A tyrosine on a strand of the target, a protein-tyrosine-phosphatase from Neisseriaceae, offers its ring to a nanobody's CDR3 loop. All structures and outcomes here are computed, so the rankings reflect predicted interfaces rather than measured affinities.

Target: MYQNILIVCVGNICRSPTAEQLLRKRLPKLNIYSAGLYVPAPRDADFQAIKTALKHGVIIAGHVARQLTKDMCREADLILVMEPSQIDSVAEIAPSSRSKTMLFAQWNAKKSIPDPYMQSEEFFELVYQHLEEAAELWSNKLSNQTAG

Starting nanobody: EVQLVESGGGLVQPGGSLRLSCAASGRTSSIRFMAWYRQAPGKGRELVAGILKDGWLLYADSVKGRFTISRDNAKNTLYLQMNSLRPEDTAVYYCVAVALEIGPTPIRSGYRVEYWGQGTLVTVSS

Folding the sequences together gives this model.
Amino acid sequence: MYQNILIVCVGNICRSPTAEQLLRKRLPKLNIYSAGLYVPAPRDADFQAIKTALKHGVIIAGHVARQLTKDMCREADLILVMEPSQIDSVAEIAPSSRSKTMLFAQWNAKKSIPDPYMQSEEFFELVYQHLEEAAELWSNKLSNQTAG
Amino acid sequence: EVQLVESGGGLVQPGGSLRLSCAASGRTSSIRFMAWYRQAPGKGRELVAGILKDGWLLYADSVKGRFTISRDNAKNTLYLQMNSLRPEDTAVYYCVAVALEIGPTPIRSGYRVEYWGQGTLVTVSS
């Protein structure tokens, strides 16, 4: 039974903070977190990511990017990444976590969710739609484990 | 932990004005974002206005030009000045603060948490 879900992207400023809130909204009884594979210094979520999420009624403002650590991976029951190569990146940080690392879009044909950083407003909207689709599909899968 | 208490709601005629206040207490130095949400009967909560740590202001399209969000850092108080009120603005208005938590474990440390007030009712009716 999954309780702690950790969502990972590279910088923890665009994709994973948005995915975190999208999944948390759908699964309020679970603990949903995010972190980044490479976060050299704490910073706010990307402003265009904040603006795009807000247009959809989702708040990511107030988020501070944080570096993924081995201990975070150990605490997580499920680790969700944006792209297939990031599964390997998580395993480099925490080798024992490979078996609990899956794609955020696992149930949407295992698509990669591209990094919108420094891209157009329209591309942020496209990525938001991919994140929302993936979150909905995960919520359906995970809701079945919490029969009650 | 952060506590939020809203005040200033009430009954007002269309075209009138109200000023909402939200007093924050507790670990207020950890607050990174504050906002007003509202929930009309039978509807979901929606953002009204927000103020980022760096002073950026965010407004729902439906309230732009009529509502003004502001913050008094010395008093740890968030305000919403609501002018030209319409019946469609009738809702329970909630104060929200987003803060960074410091938890006992690596996964629970440095993540964002939302705190919500109890809400204050605004009724716009003639």

Each chain is numbered sequentially, not by antibody convention. Changed residues always belong to the binder, and the partners they touch belong to the target. The working design, initially the starting nanobody, is replaced only when a mutant outranks it.

The first mutant carries R108Y and R112F in CDR3, where Arg108 lies against that tyrosine, target Tyr33, and Arg112 hydrogen-bonds to Gln21. Were the binder to take on both, the predicted result would be weaker binding. Tyr108 gains contacts, including Leu6 and Met72, but Phe112 cannot keep the Gln21 bond, which may outweigh them.

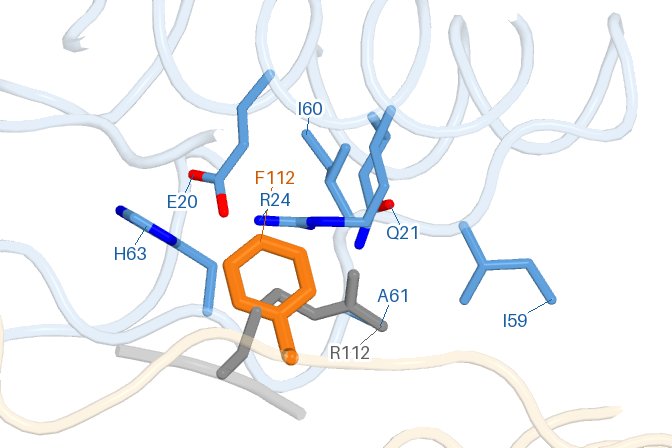
R112F near target Gln21, Arg24 and His63, with the old side chain gray, the new one orange and target residues blue. Here and below, any dashes link polar atoms that lie close in one sampled model; the text follows the consensus of the predictions, so the two can differ.

Next come F33S, T105S, S109R and E114I. Phe33 in CDR1 covers Ile59 and Ala61, Thr105 bonds to Glu75, the Ser109 backbone bonds to Arg66, and Glu114 grazes Gln21. Predicted binding strength is far lower than for the working design. No reliable pose emerges, so losing the ring's hydrophobic cover is only one possible cause.

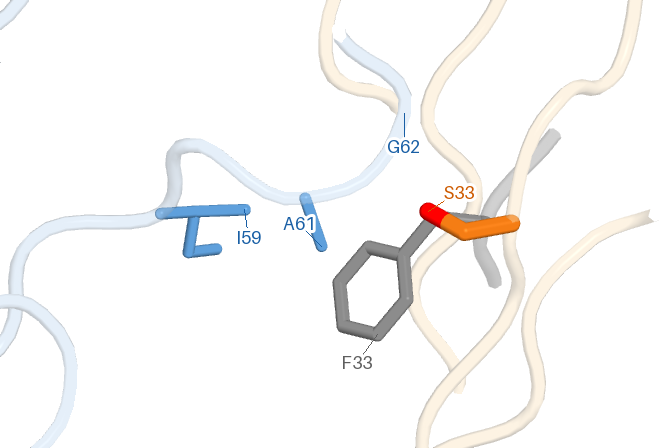
F33S beside target Ile59, Ala61 and Gly62.

R32G, L52P, Y111E and R112D alter Arg32, which forms a salt bridge with Asp44, and residues touching Ala61, Tyr33 and Gln21, respectively. Against the working design, this mutant is expected to bind far more weakly. It cannot be placed with confidence; glycine and proline may disturb the loops.

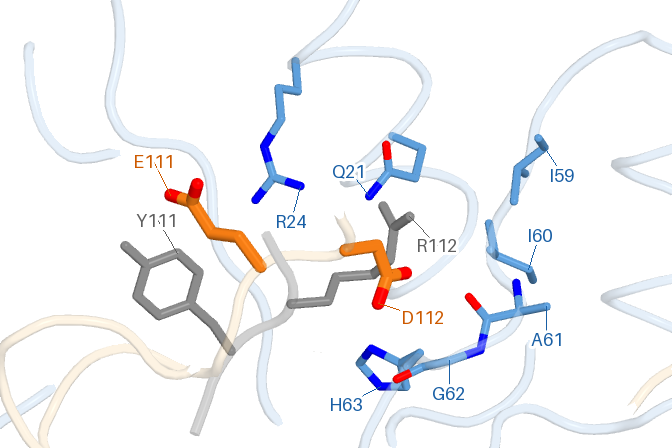
R112D and Y111E near target Gln21, Arg24 and His63.

F33H and L100V change the ring over Ile59 and Ala61 and the leucine against Val64. Adopting them would bring a large predicted loss of binding. Val100 still meets Val64, but His33 leaves Ile59 and binder Arg32 loses its salt bridge. Histidine may be too polar for this patch.

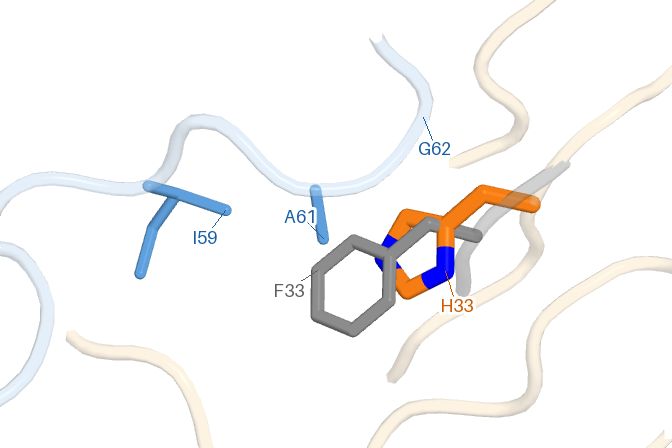
F33H beside target Ile59, Ala61 and Gly62.

R32S, F33M, L100E and T105K replace the partners of Asp44, Ile59, Val64 and Glu75, respectively. Modelled binding seems much weaker. Met33 and Glu100 preserve their contacts, whereas Ser32 lacks the salt bridge and Lys105 finds no stable partner, suggesting that lost polar interactions contribute.

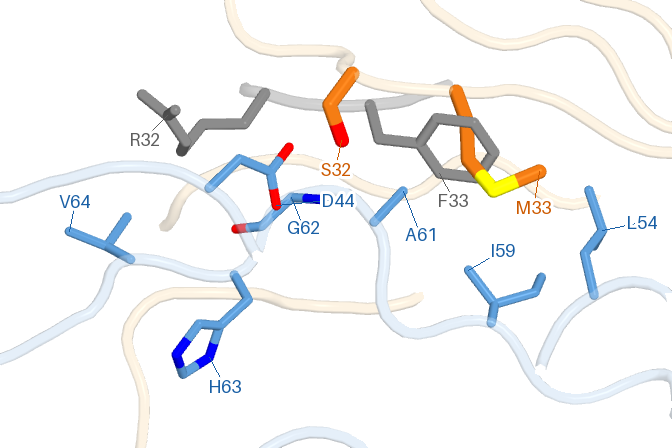
F33M and R32S near target Asp44, Ile59 and Gly62.

In the T105R and I107N mutant, both original residues touch Glu75, and Ile107 also rests on Tyr33 and Ala76. Set against the working design, it is predicted to bind far more weakly. Arg105 only brushes Glu75 despite their opposite charges. Asn107 bonds to Glu75 but gives up the nonpolar packing, probably a poor exchange.

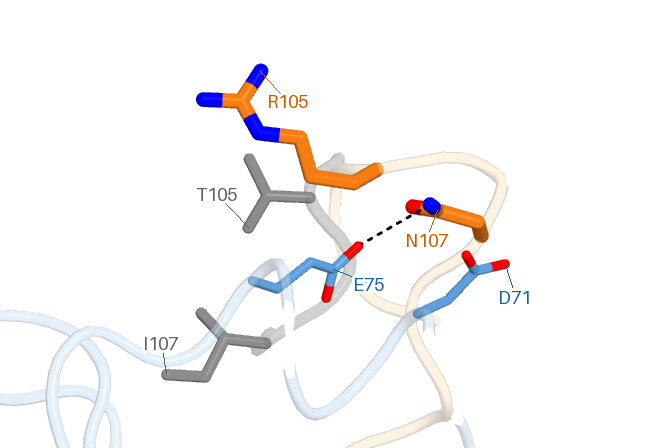
I107N and T105R near target Asp71 and Glu75, with the old binder overlaid on the new pose.

V98Y and R108Q change CDR3 residues resting on Gly62 and Tyr33. Were the binder to adopt them, predicted binding would improve. Tyr98 reaches Ile59, while Gln108 keeps the Tyr33 contact without a positive charge. Either the added bulk or the reduced charge could help, and both changes enter the working design.

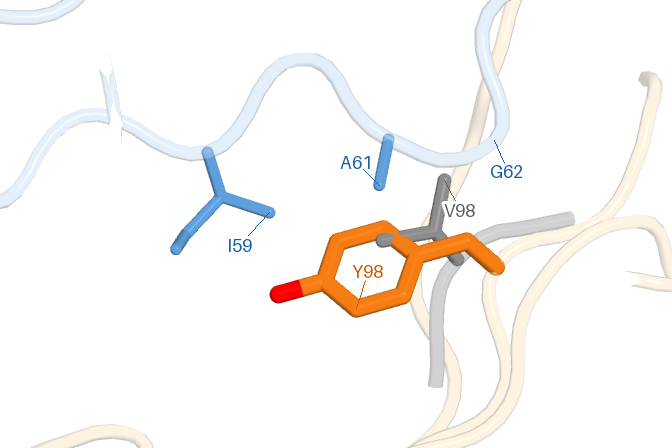
V98Y beside target Ile59, Ala61 and Gly62.

The next mutant combines L52F, D54F, I107N and R112M. In CDR2, Leu52 touches Phe47 and Ala61, and Asp54 sits near the like-charged Asp44; Ile107 and Arg112 still engage Tyr33 and Gln21. Computed binding strength is far lower. No dependable pose explains this, though Asn107 again accompanies a large loss.

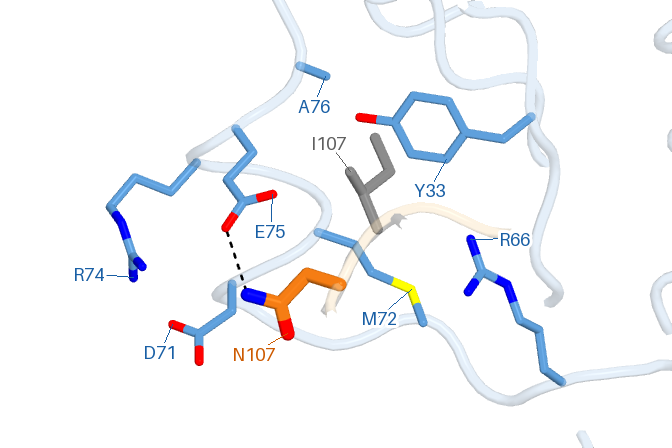
I107N near target Tyr33, Glu75 and Ala76.

W56I and I107L alter the CDR2 tryptophan on Phe47 and the isoleucine among Tyr33, Glu75 and Ala76. Compared with the working design, this mutant is predicted to bind more tightly. Ile56 retains Phe47, and Leu107 adds Asn4, Leu6 and Met72 while keeping its backbone bonds. A better fit at either site is plausible, and both changes are kept.

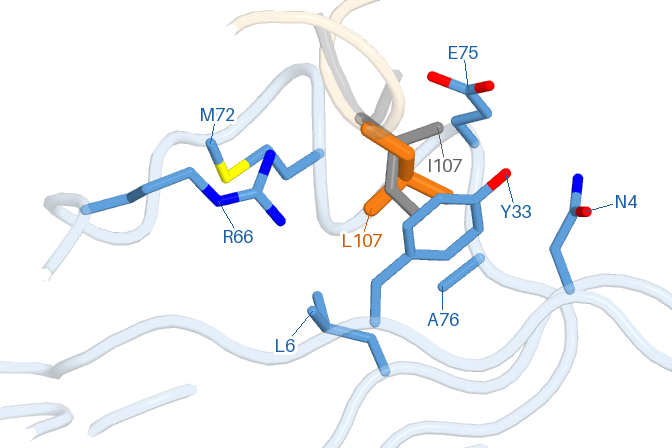
I107L among target Asn4, Leu6, Tyr33 and Met72.

I56W and L58W enlarge two residues on Phe47, of which Leu58 also touches Ile50. Taking them on would weaken modelled binding. Trp56 adds Lys51 and Leu54, but Trp58 leaves its former partners for Leu54. Two large rings may fit poorly along this helix.

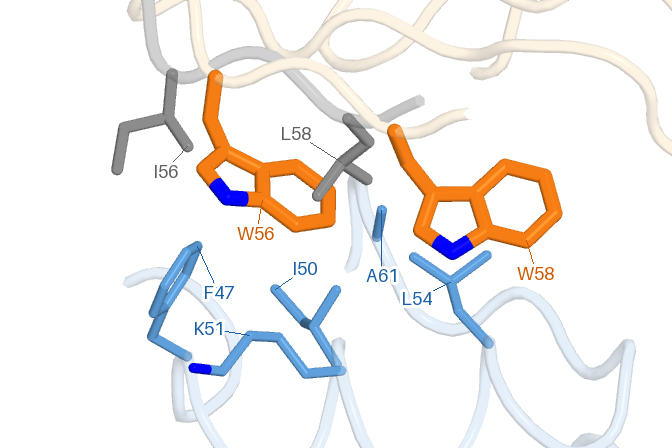
I56W and L58W near target Phe47, Ile50 and Leu54.

R32T and L58Y replace the arginine paired with Asp44 and the leucine on Phe47 and Ile50. Predicted affinity falls far below that of the working design. Thr32 touches Gly62 but makes no salt bridge, and Tyr58 shifts to Leu54. Both lost pairings may matter.

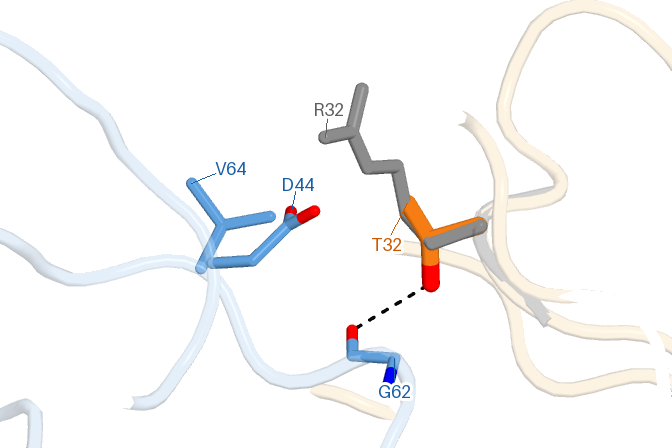
R32T near target Asp44, Gly62 and Val64.

R32P and R112L replace the same arginine and the one bonded to Gln21 and the backbone of Ile59 and Ala61. This mutant is expected to bind far more weakly. Both new residues lie against Gly62, but neither side chain can donate a hydrogen bond or pair a charge, the likely cost.

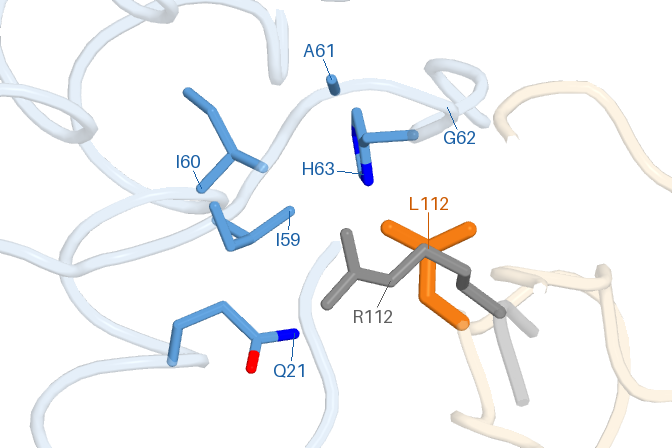
R112L near target Gln21, Gly62 and His63.

L58I comes with Y98V, L107I and Q108R, which restore starting residues. Leu58 touches Phe47 and Ile50, Tyr98 touches Ile59, and the other two meet Tyr33. Together they would cause a large predicted loss of binding. Ile58 moves to Leu54, Val98 moves to Gly62, and Ile107 releases Asn4 and Met72, so the cost may be shared.

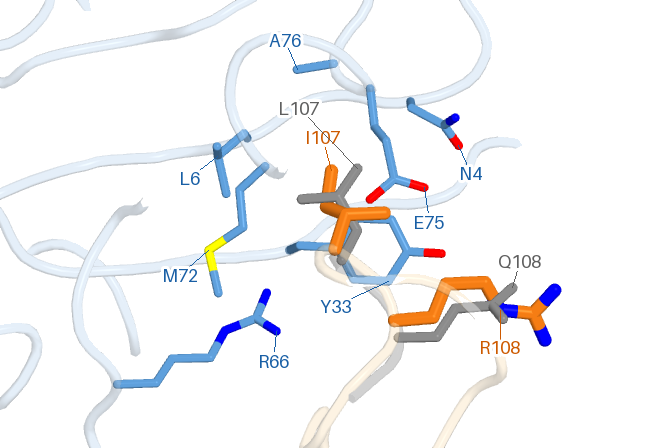
L107I and Q108R near target Tyr33, Met72 and Glu75.

Another mutant joins F33Y and R112T to Y98V and L107I. Phe33 and Tyr98 both touch Ile59, Leu107 lies on target Tyr33, and Arg112 bonds to Gln21. Its modelled binding seems stronger, and all four changes are carried forward. Binder Tyr33 still covers Ile59 and Ala61, while Thr112 keeps the Gln21 bond and adds a backbone bond to Arg24. Val98 and Ile107 lose contacts, so the gain may lie with the other two changes, though neither is tested alone.

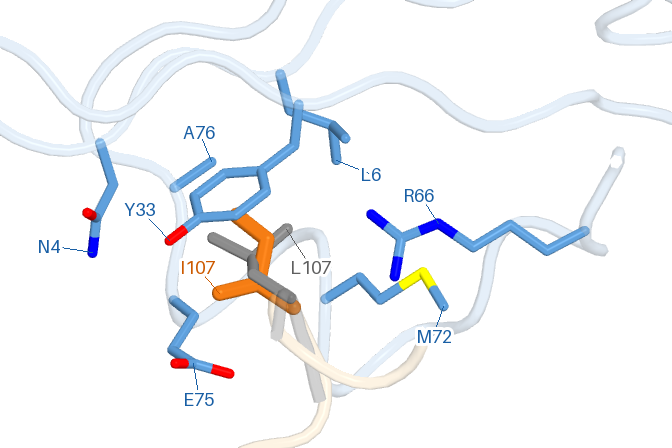
L107I among target Leu6, Tyr33, Glu75 and Ala76.

Y33M and I107Y change the ring on Ile59 and Ala61 and the isoleucine on Leu6, Tyr33 and Ala76. Against the new working design, predicted binding is far weaker. Met33 retains only Ala61, and Tyr107 lies on Asp71, Met72 and Glu75 without the former backbone bonds. Tyrosine may be too large for the isoleucine's seat.

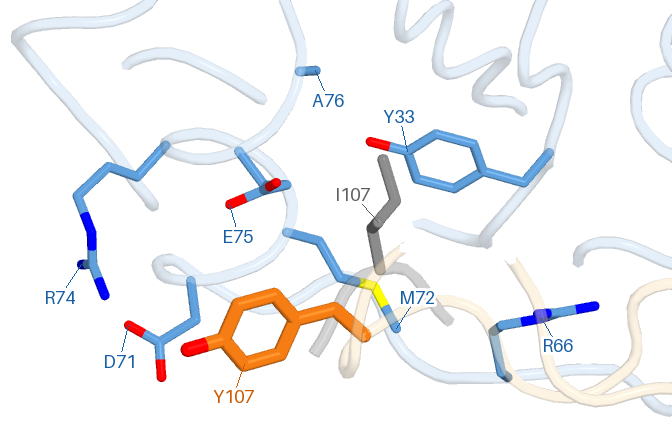
I107Y near target Tyr33, Asp71, Met72 and Glu75.

Y33F, L100F, Y111D and T112S affect contacts with target Ile59, Val64, Tyr33 and Gln21, respectively. Were the binder to accept them, computed binding would drop sharply. Phe33 keeps its packing, and Asp111 pairs with Arg24 but approaches the acidic Glu20. That repulsion may contribute, as may Phe100 leaving Val64 and Ser112 losing Gln21.

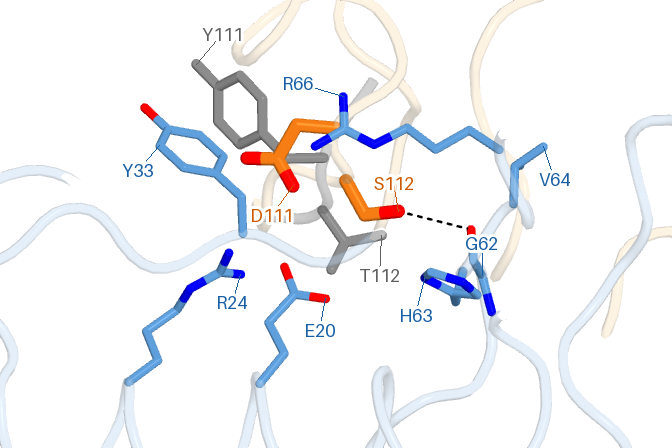
T112S and Y111D near target Glu20, Arg24 and Gly62.

I56K, I107L, Q108E and G110R replace a residue on Phe47, two on target Tyr33 and a glycine skimming Arg66. Predicted binding strength is lower than for the working design. Leu107 broadens its contacts and Arg110 engages Val64 and Arg66, yet binder Tyr111 leaves target Tyr33 and Thr112 loses its hydrogen bonds. Replacing the glycine may reshape CDR3.

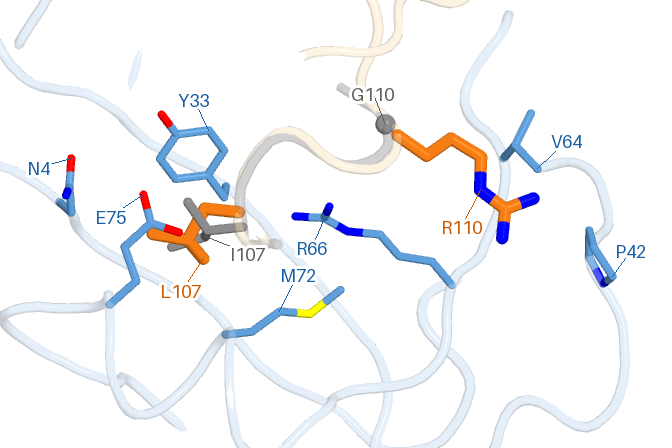
I107L and G110R near target Tyr33, Val64 and Arg66.

The best design therefore carries F33Y, W56I, R108Q and R112T, and is predicted to bind far better than the start.

Its sequence: EVQLVESGGGLVQPGGSLRLSCAASGRTSSIRYMAWYRQAPGKGRELVAGILKDGILLYADSVKGRFTISRDNAKNTLYLQMNSLRPEDTAVYYCVAVALEIGPTPIQSGYTVEYWGQGTLVTVSS

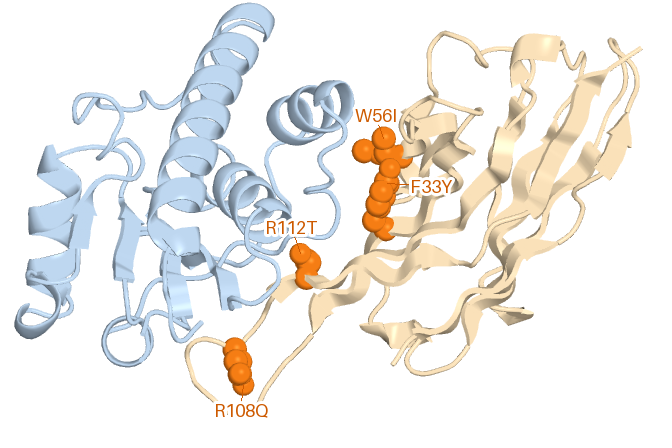
The final complex, with the target pale blue, the binder pale orange and side chains that differ from the start as orange spheres.

Because every mutant combines changes, individual preferences remain inferences. In CDR1, the predictions favor arginine at 32 to pair with target Asp44, and tyrosine or phenylalanine at 33 to cover Ile59 and Ala61. In CDR2 they favor aliphatic Leu52, Ile56 and Leu58 around target Phe47. In CDR3 they favor Leu100 on Val64, Thr105 bonded to Glu75, isoleucine or leucine at 107 with its backbone bonded to Arg66 and Glu75, Gln108 and Tyr111 against target Tyr33, and a side chain at 112, such as threonine, that bonds to Gln21.

They disfavor removing the binder's Arg32 or its ring at 33, and placing aromatics at 58, asparagine or tyrosine at 107, or nonpolar residues at 112. Added contacts seem a poor bargain when they cost the Asp44 salt bridge or the Gln21 hydrogen bond.